The binding site on NADH dehydrogenase [ubiquinone] 1 alpha subcomplex assembly factor 3 from Rhodobacterales poses a mixed chemical problem. Nonpolar side chains lie among positive charges and exposed backbone groups, so a binder must cover the former while giving the latter polar partners. The binder here is an antibody Fv. All structures are computed, as is every judgment that a mutation strengthens, weakens or preserves binding; nothing is measured.

Target sequence: MEINEVSFNGQPPVDSYGPGFFRVSNIIHKGALFLTLKGSIDWTGLDDLAAIIENKDDYDVVFIGMGKEISPLPKAISNRLEKAGVPFEVMNSPSACRTYNVLLSEERRVGLAVLPI

Starting design: VH: EVQLQESGPSLVKPSQTLSLTCSVTGDSDKDDLWSWIRKFPGNKLEYMGYIDDDGDYYYHPSLKSRISITRDTSKNQYYLQLNSVTTEDTATYYCASGSELVWGAGTTVTVSS VL: DIVLTQSPATLSVTPGDSVSLSCRASQSFGKNLHWYQQKSHESPRLLIKYASELVSGIPSRFSGSGSGTDFTLSINSVETEDFGMYFCQQSLDVPLTFGGGTKLEIK

Numbering is sequential along each chain and follows no antibody scheme. Each mutant is built on, and compared with, the best design so far, and only predicted improvements are carried forward.

## Heavy-chain p.Ser99His

The predicted effect of p.Ser99His, in CDR-H3, is neutral for binding. Histidine keeps serine's hydrogen bond to target Ser16 and adds bonding and packing with target Arg23. Heavy-chain Leu33 and Tyr50 lose their nonpolar contacts, which may cancel the gain.

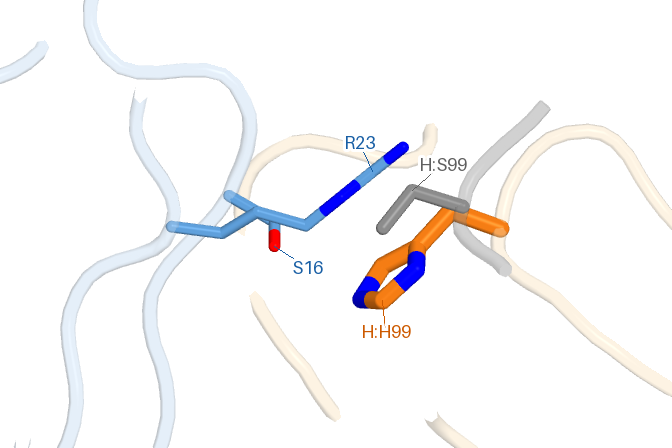
Heavy-chain p.Ser99His, with the old side chain gray, the new one orange, and target Ser16 and Arg23 blue. Here and below, any dashes link polar atoms that lie close in one sampled model; a bond that most other predictions lack is treated as absent in the text.

## Heavy-chain p.Asp31Asn

After p.Asp31Asn, in CDR-H1, the binder is predicted to hold the target more tightly, and the mutation is kept. Asparagine still rests against target Ile28 but loses the hydrogen bond to its backbone, while light-chain Ser91 gains a backbone hydrogen bond to target Ser16. This exchange does not clearly explain the improvement.

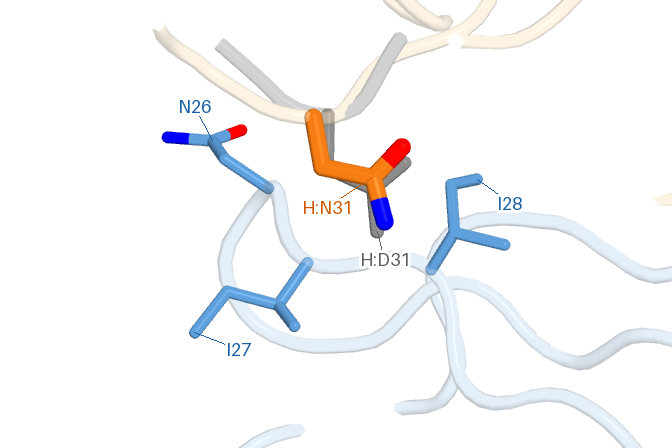
Heavy-chain p.Asp31Asn beside target Asn26, Ile27 and Ile28.

## Heavy-chain p.Leu33Phe

In CDR-H1, p.Leu33Phe is expected to strongly disfavor complex formation. Leucine covers target Phe21 and Ile28, whereas the mutant shifts its pose and sets phenylalanine against target Lys75 and Asn79. The ring may be too bulky for the original site.

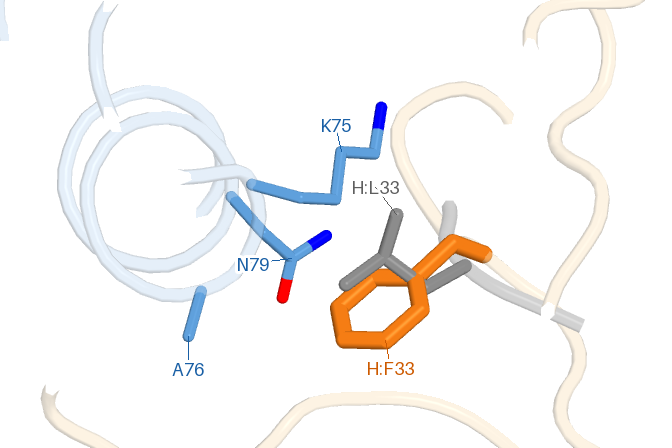
Heavy-chain p.Leu33Phe near target Lys75 and Asn79, with the old binder overlaid on the new pose.

## Heavy-chain p.Gly98Asp

The computed effect of p.Gly98Asp, in CDR-H3, is favorable for binding, and it is carried forward. Glycine only grazes target Arg23, but aspartate forms a salt bridge with it. Charge pairing apparently outweighs the hydrogen bonds lost by heavy-chain Ser99 and light-chain Ser91.

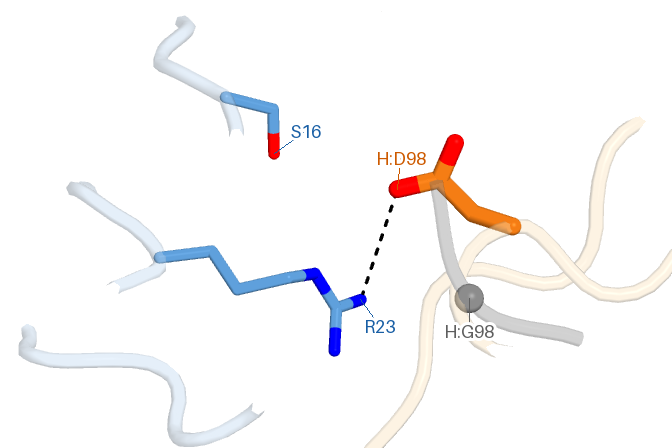
Heavy-chain p.Gly98Asp with target Ser16 and Arg23.

## Light-chain p.Leu92Trp

After p.Leu92Trp, in CDR-L3, the modelled hold on the target is far looser. Leucine nestles against target Val14, Tyr17 and Arg98 and shares a backbone hydrogen bond with Tyr17. The mutant cannot be placed reliably, so crowding by the large indole is only a plausible cause.

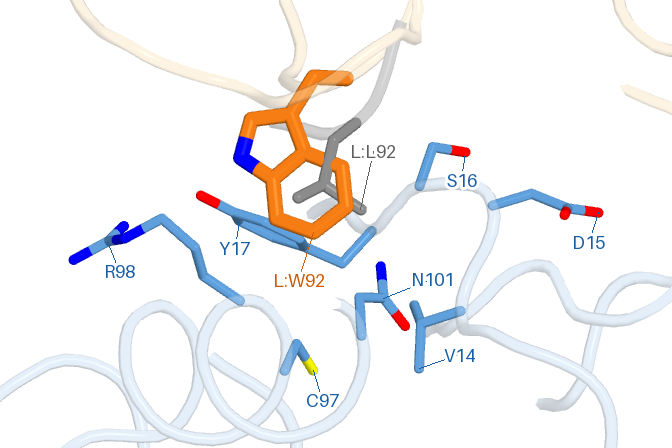
Light-chain p.Leu92Trp with target Val14, Tyr17 and Arg98.

## Light-chain p.Leu92Ile

The mutation p.Leu92Ile is predicted to favor complex formation and is retained. Isoleucine keeps the backbone bond and the packing with target Val14 and Tyr17, but leaves Arg98. Light-chain Asn32 gains a hydrogen bond to target Asn101 and light-chain Val94 reaches target Pro19, while heavy-chain Asp98 loses its salt bridge. Branching nearer the backbone may seat the loop better.

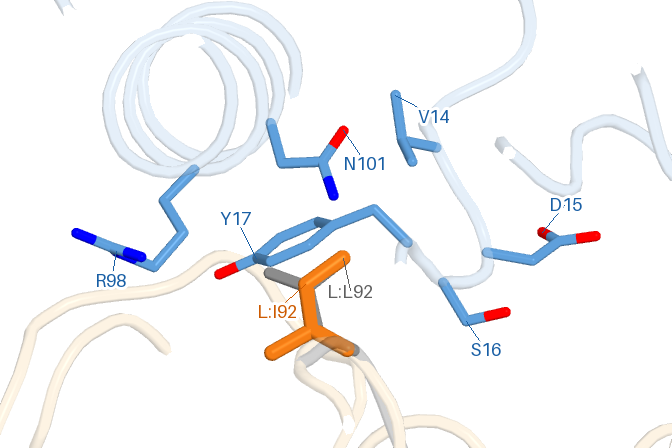
Light-chain p.Leu92Ile with target Val14, Tyr17, Arg98 and Asn101.

## Light-chain p.Asp93Glu

The predicted effect of p.Asp93Glu, in CDR-L3, is favorable for binding, making this mutant the best design so far. Both acids hydrogen-bond to and lie against target Tyr17. Glutamate's extra methylene probably supplies the reach for its new salt bridge with target Arg98, which loses a hydrogen bond to light-chain Gln27.

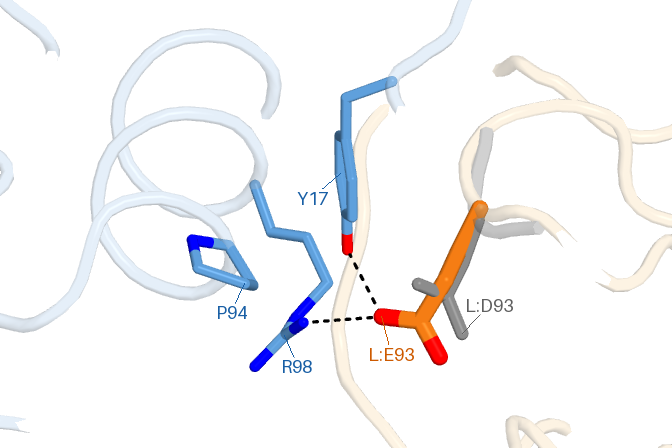
Light-chain p.Asp93Glu beside target Tyr17, Pro94 and Arg98.

## Light-chain p.Ile92Leu

After the reversion p.Ile92Leu, the binder is expected to hold on more loosely than the best design so far. Leucine and light-chain Gln27 recover their earlier contacts with target Arg98, but light-chain Val94 loses target Pro19. The preference for isoleucine thus persists beside the new glutamate.

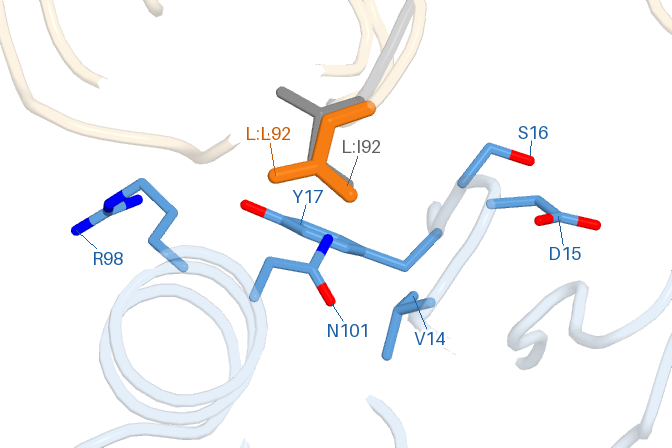
Light-chain p.Ile92Leu with target Val14, Tyr17 and Arg98.

## Heavy-chain p.Leu33Asp

As modelled, p.Leu33Asp disfavors complex formation. Aspartate keeps contact with target Phe21 and forms a salt bridge with Arg23, but gives up Ile28. Placing a charge against this nonpolar patch probably costs more than the bridge and other new contacts repay.

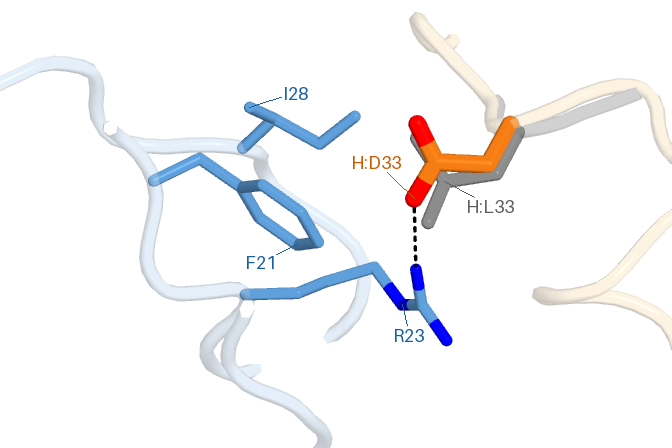
Heavy-chain p.Leu33Asp with target Phe21, Arg23 and Ile28.

## Light-chain p.Val94Ile

The computed effect of p.Val94Ile, in CDR-L3, is neutral for binding. Both residues pair with the backbone of target Tyr17 and cover target Gly18, Pro19 and Phe21. Heavy-chain Asp98 regains its salt bridge with target Arg23, without evident benefit.

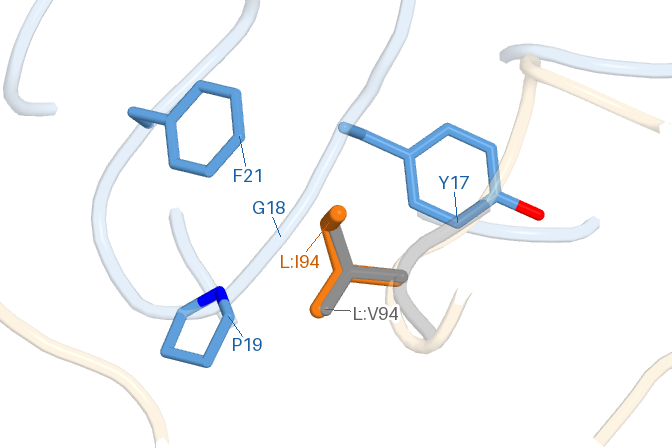
Light-chain p.Val94Ile beside target Tyr17, Gly18, Pro19 and Phe21.

## Heavy-chain p.Tyr58Asn

After p.Tyr58Asn, in CDR-H2, the predicted hold is about as tight as before. Asparagine touches target Pro19 as tyrosine does, although light-chain Val94 loses target Gly18 and Pro19. The aromatic ring seems dispensable.

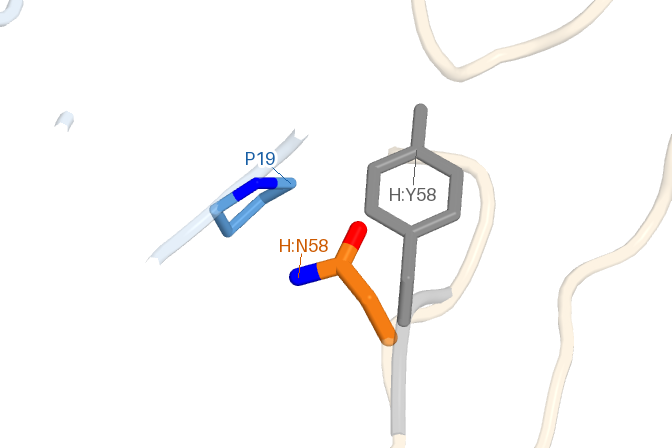
Heavy-chain p.Tyr58Asn beside target Pro19.

## Heavy-chain p.Asp32Glu

In CDR-H1, p.Asp32Glu is expected to leave complex formation essentially unaffected. Either acid forms the salt bridge with target Arg23, so extra length appears to offer little where the partner is already within reach.

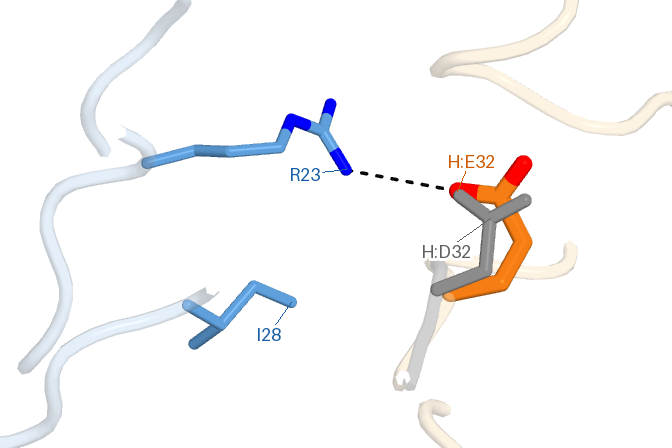
Heavy-chain p.Asp32Glu with target Arg23 and Ile28.

## Light-chain p.Ile92Thr

The predicted effect of p.Ile92Thr is strongly unfavorable for binding. Threonine preserves the backbone bond and packing with target Tyr17 but loses target Val14. It is probably both too short and too polar for this spot.

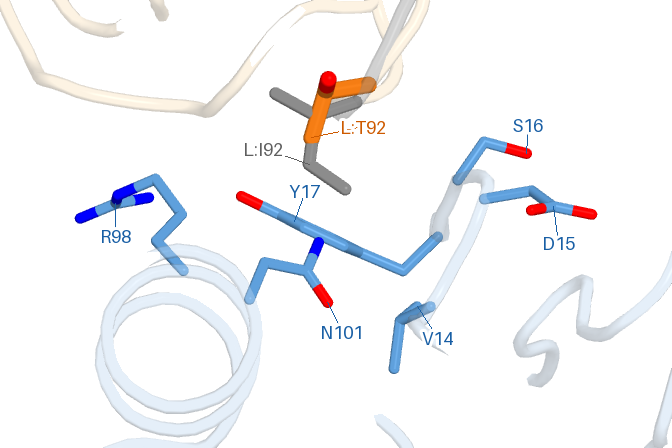
Light-chain p.Ile92Thr with target Val14 and Tyr17.

## Light-chain p.Phe29Trp

After p.Phe29Trp, in CDR-L1, the binder is predicted to hold on far more loosely. Both rings lie against target Arg98, so the contacts do not explain the drop. The larger ring may disturb the loop.

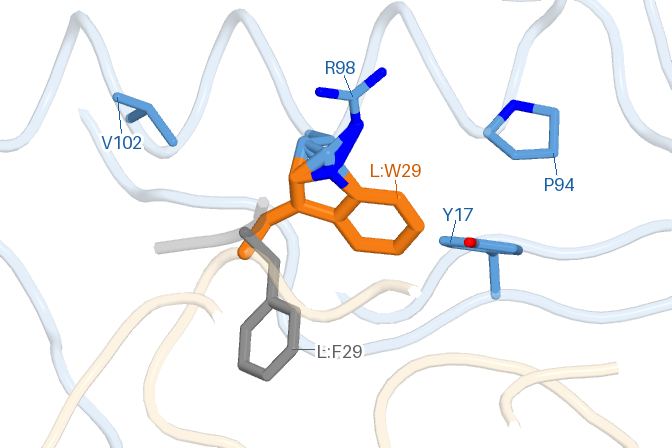
Light-chain p.Phe29Trp near target Tyr17, Pro94, Arg98 and Val102.

## Heavy-chain p.Ser99Ala

As modelled, p.Ser99Ala leaves complex formation about the same. Serine hydrogen-bonds to target Asn26 in the best design so far, whereas alanine only brushes target Arg23 and Asn26. That bond seems to contribute little.

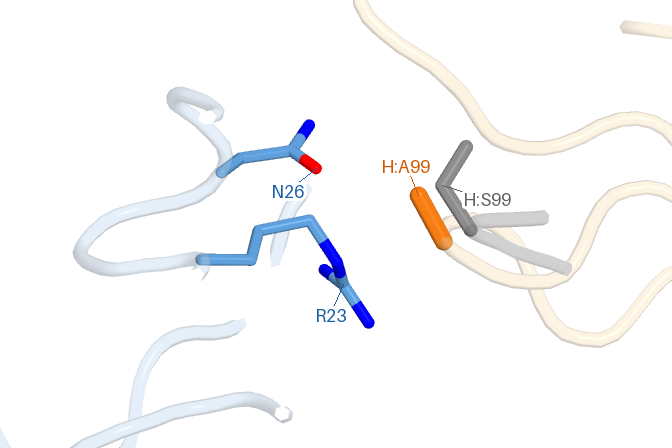
Heavy-chain p.Ser99Ala with target Arg23 and Asn26.

## Light-chain p.Ile92Val

The computed effect of p.Ile92Val is unfavorable for binding. Like threonine, valine keeps target Tyr17 and loses Val14, although here light-chain Gln27 regains its hydrogen bond to target Arg98. The milder penalty than threonine's suggests that nonpolar character matters as well as reach.

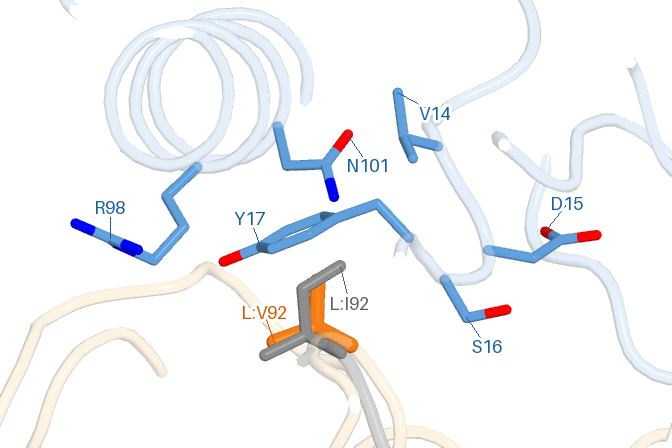
Light-chain p.Ile92Val with target Val14, Tyr17 and Arg98.

## Light-chain p.Lys31Ala

After p.Lys31Ala, in CDR-L1, the binder is expected to hold on about as tightly as the best design so far. Neither side chain makes a lasting contact with the target, consistent with a peripheral position.

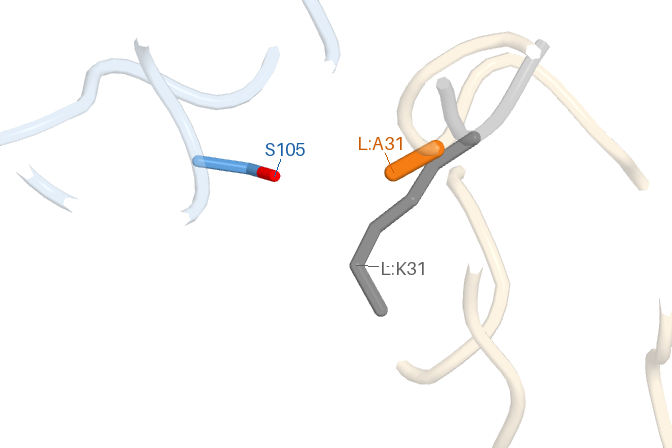
Light-chain p.Lys31Ala with target Ser105.

## The final design and what the target wants

The best design overall carries heavy-chain p.Asp31Asn and p.Gly98Asp with light-chain p.Leu92Ile and p.Asp93Glu. It is predicted to bind far better than the starting design, and its interface is modelled with confidence.

Final design: VH: EVQLQESGPSLVKPSQTLSLTCSVTGDSDKNDLWSWIRKFPGNKLEYMGYIDDDGDYYYHPSLKSRISITRDTSKNQYYLQLNSVTTEDTATYYCASDSELVWGAGTTVTVSS VL: DIVLTQSPATLSVTPGDSVSLSCRASQSFGKNLHWYQQKSHESPRLLIKYASELVSGIPSRFSGSGSGTDFTLSINSVETEDFGMYFCQQSIEVPLTFGGGTKLEIK

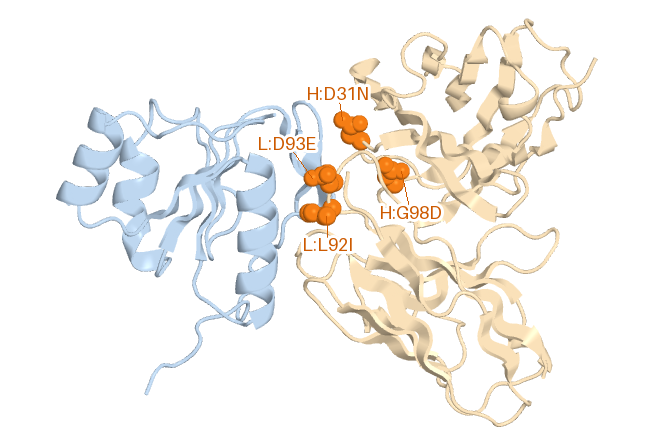
The final complex, with the target pale blue, the binder pale orange and the side chains that differ from the start as orange spheres.

The predictions favor a CDR-L3 whose residues 92 and 94 pair backbone to backbone with target Tyr17. Light-chain position 92 does best with isoleucine, which is nonpolar and reaches target Val14; leucine also reaches it but fares worse, so shape appears to count too. Light-chain position 93 prefers glutamate, long enough to meet target Arg98, and position 94 accepts valine or isoleucine over target Gly18, Pro19 and Phe21.

On the heavy-chain side, the predictions favor Leu33 against target Phe21 and Ile28, asparagine over aspartate at position 31, and either acid at position 32 facing target Arg23. Heavy-chain Asp98 is preferred to glycine, although its salt bridge is absent from the final model. Heavy-chain Asp52, Asp54 and Asp56 pair with target Lys30, heavy-chain Tyr50 covers target Phe21, and light-chain Asn32 bonds to the target backbone, but these positions are untested.

The changes to avoid, by prediction, are larger aromatics at heavy-chain 33 and light-chain 29 and 92, aspartate at heavy-chain 33, and short or polar side chains at light-chain 92. Heavy-chain 58 and 99 and light-chain 31 tolerate the substitutions tried.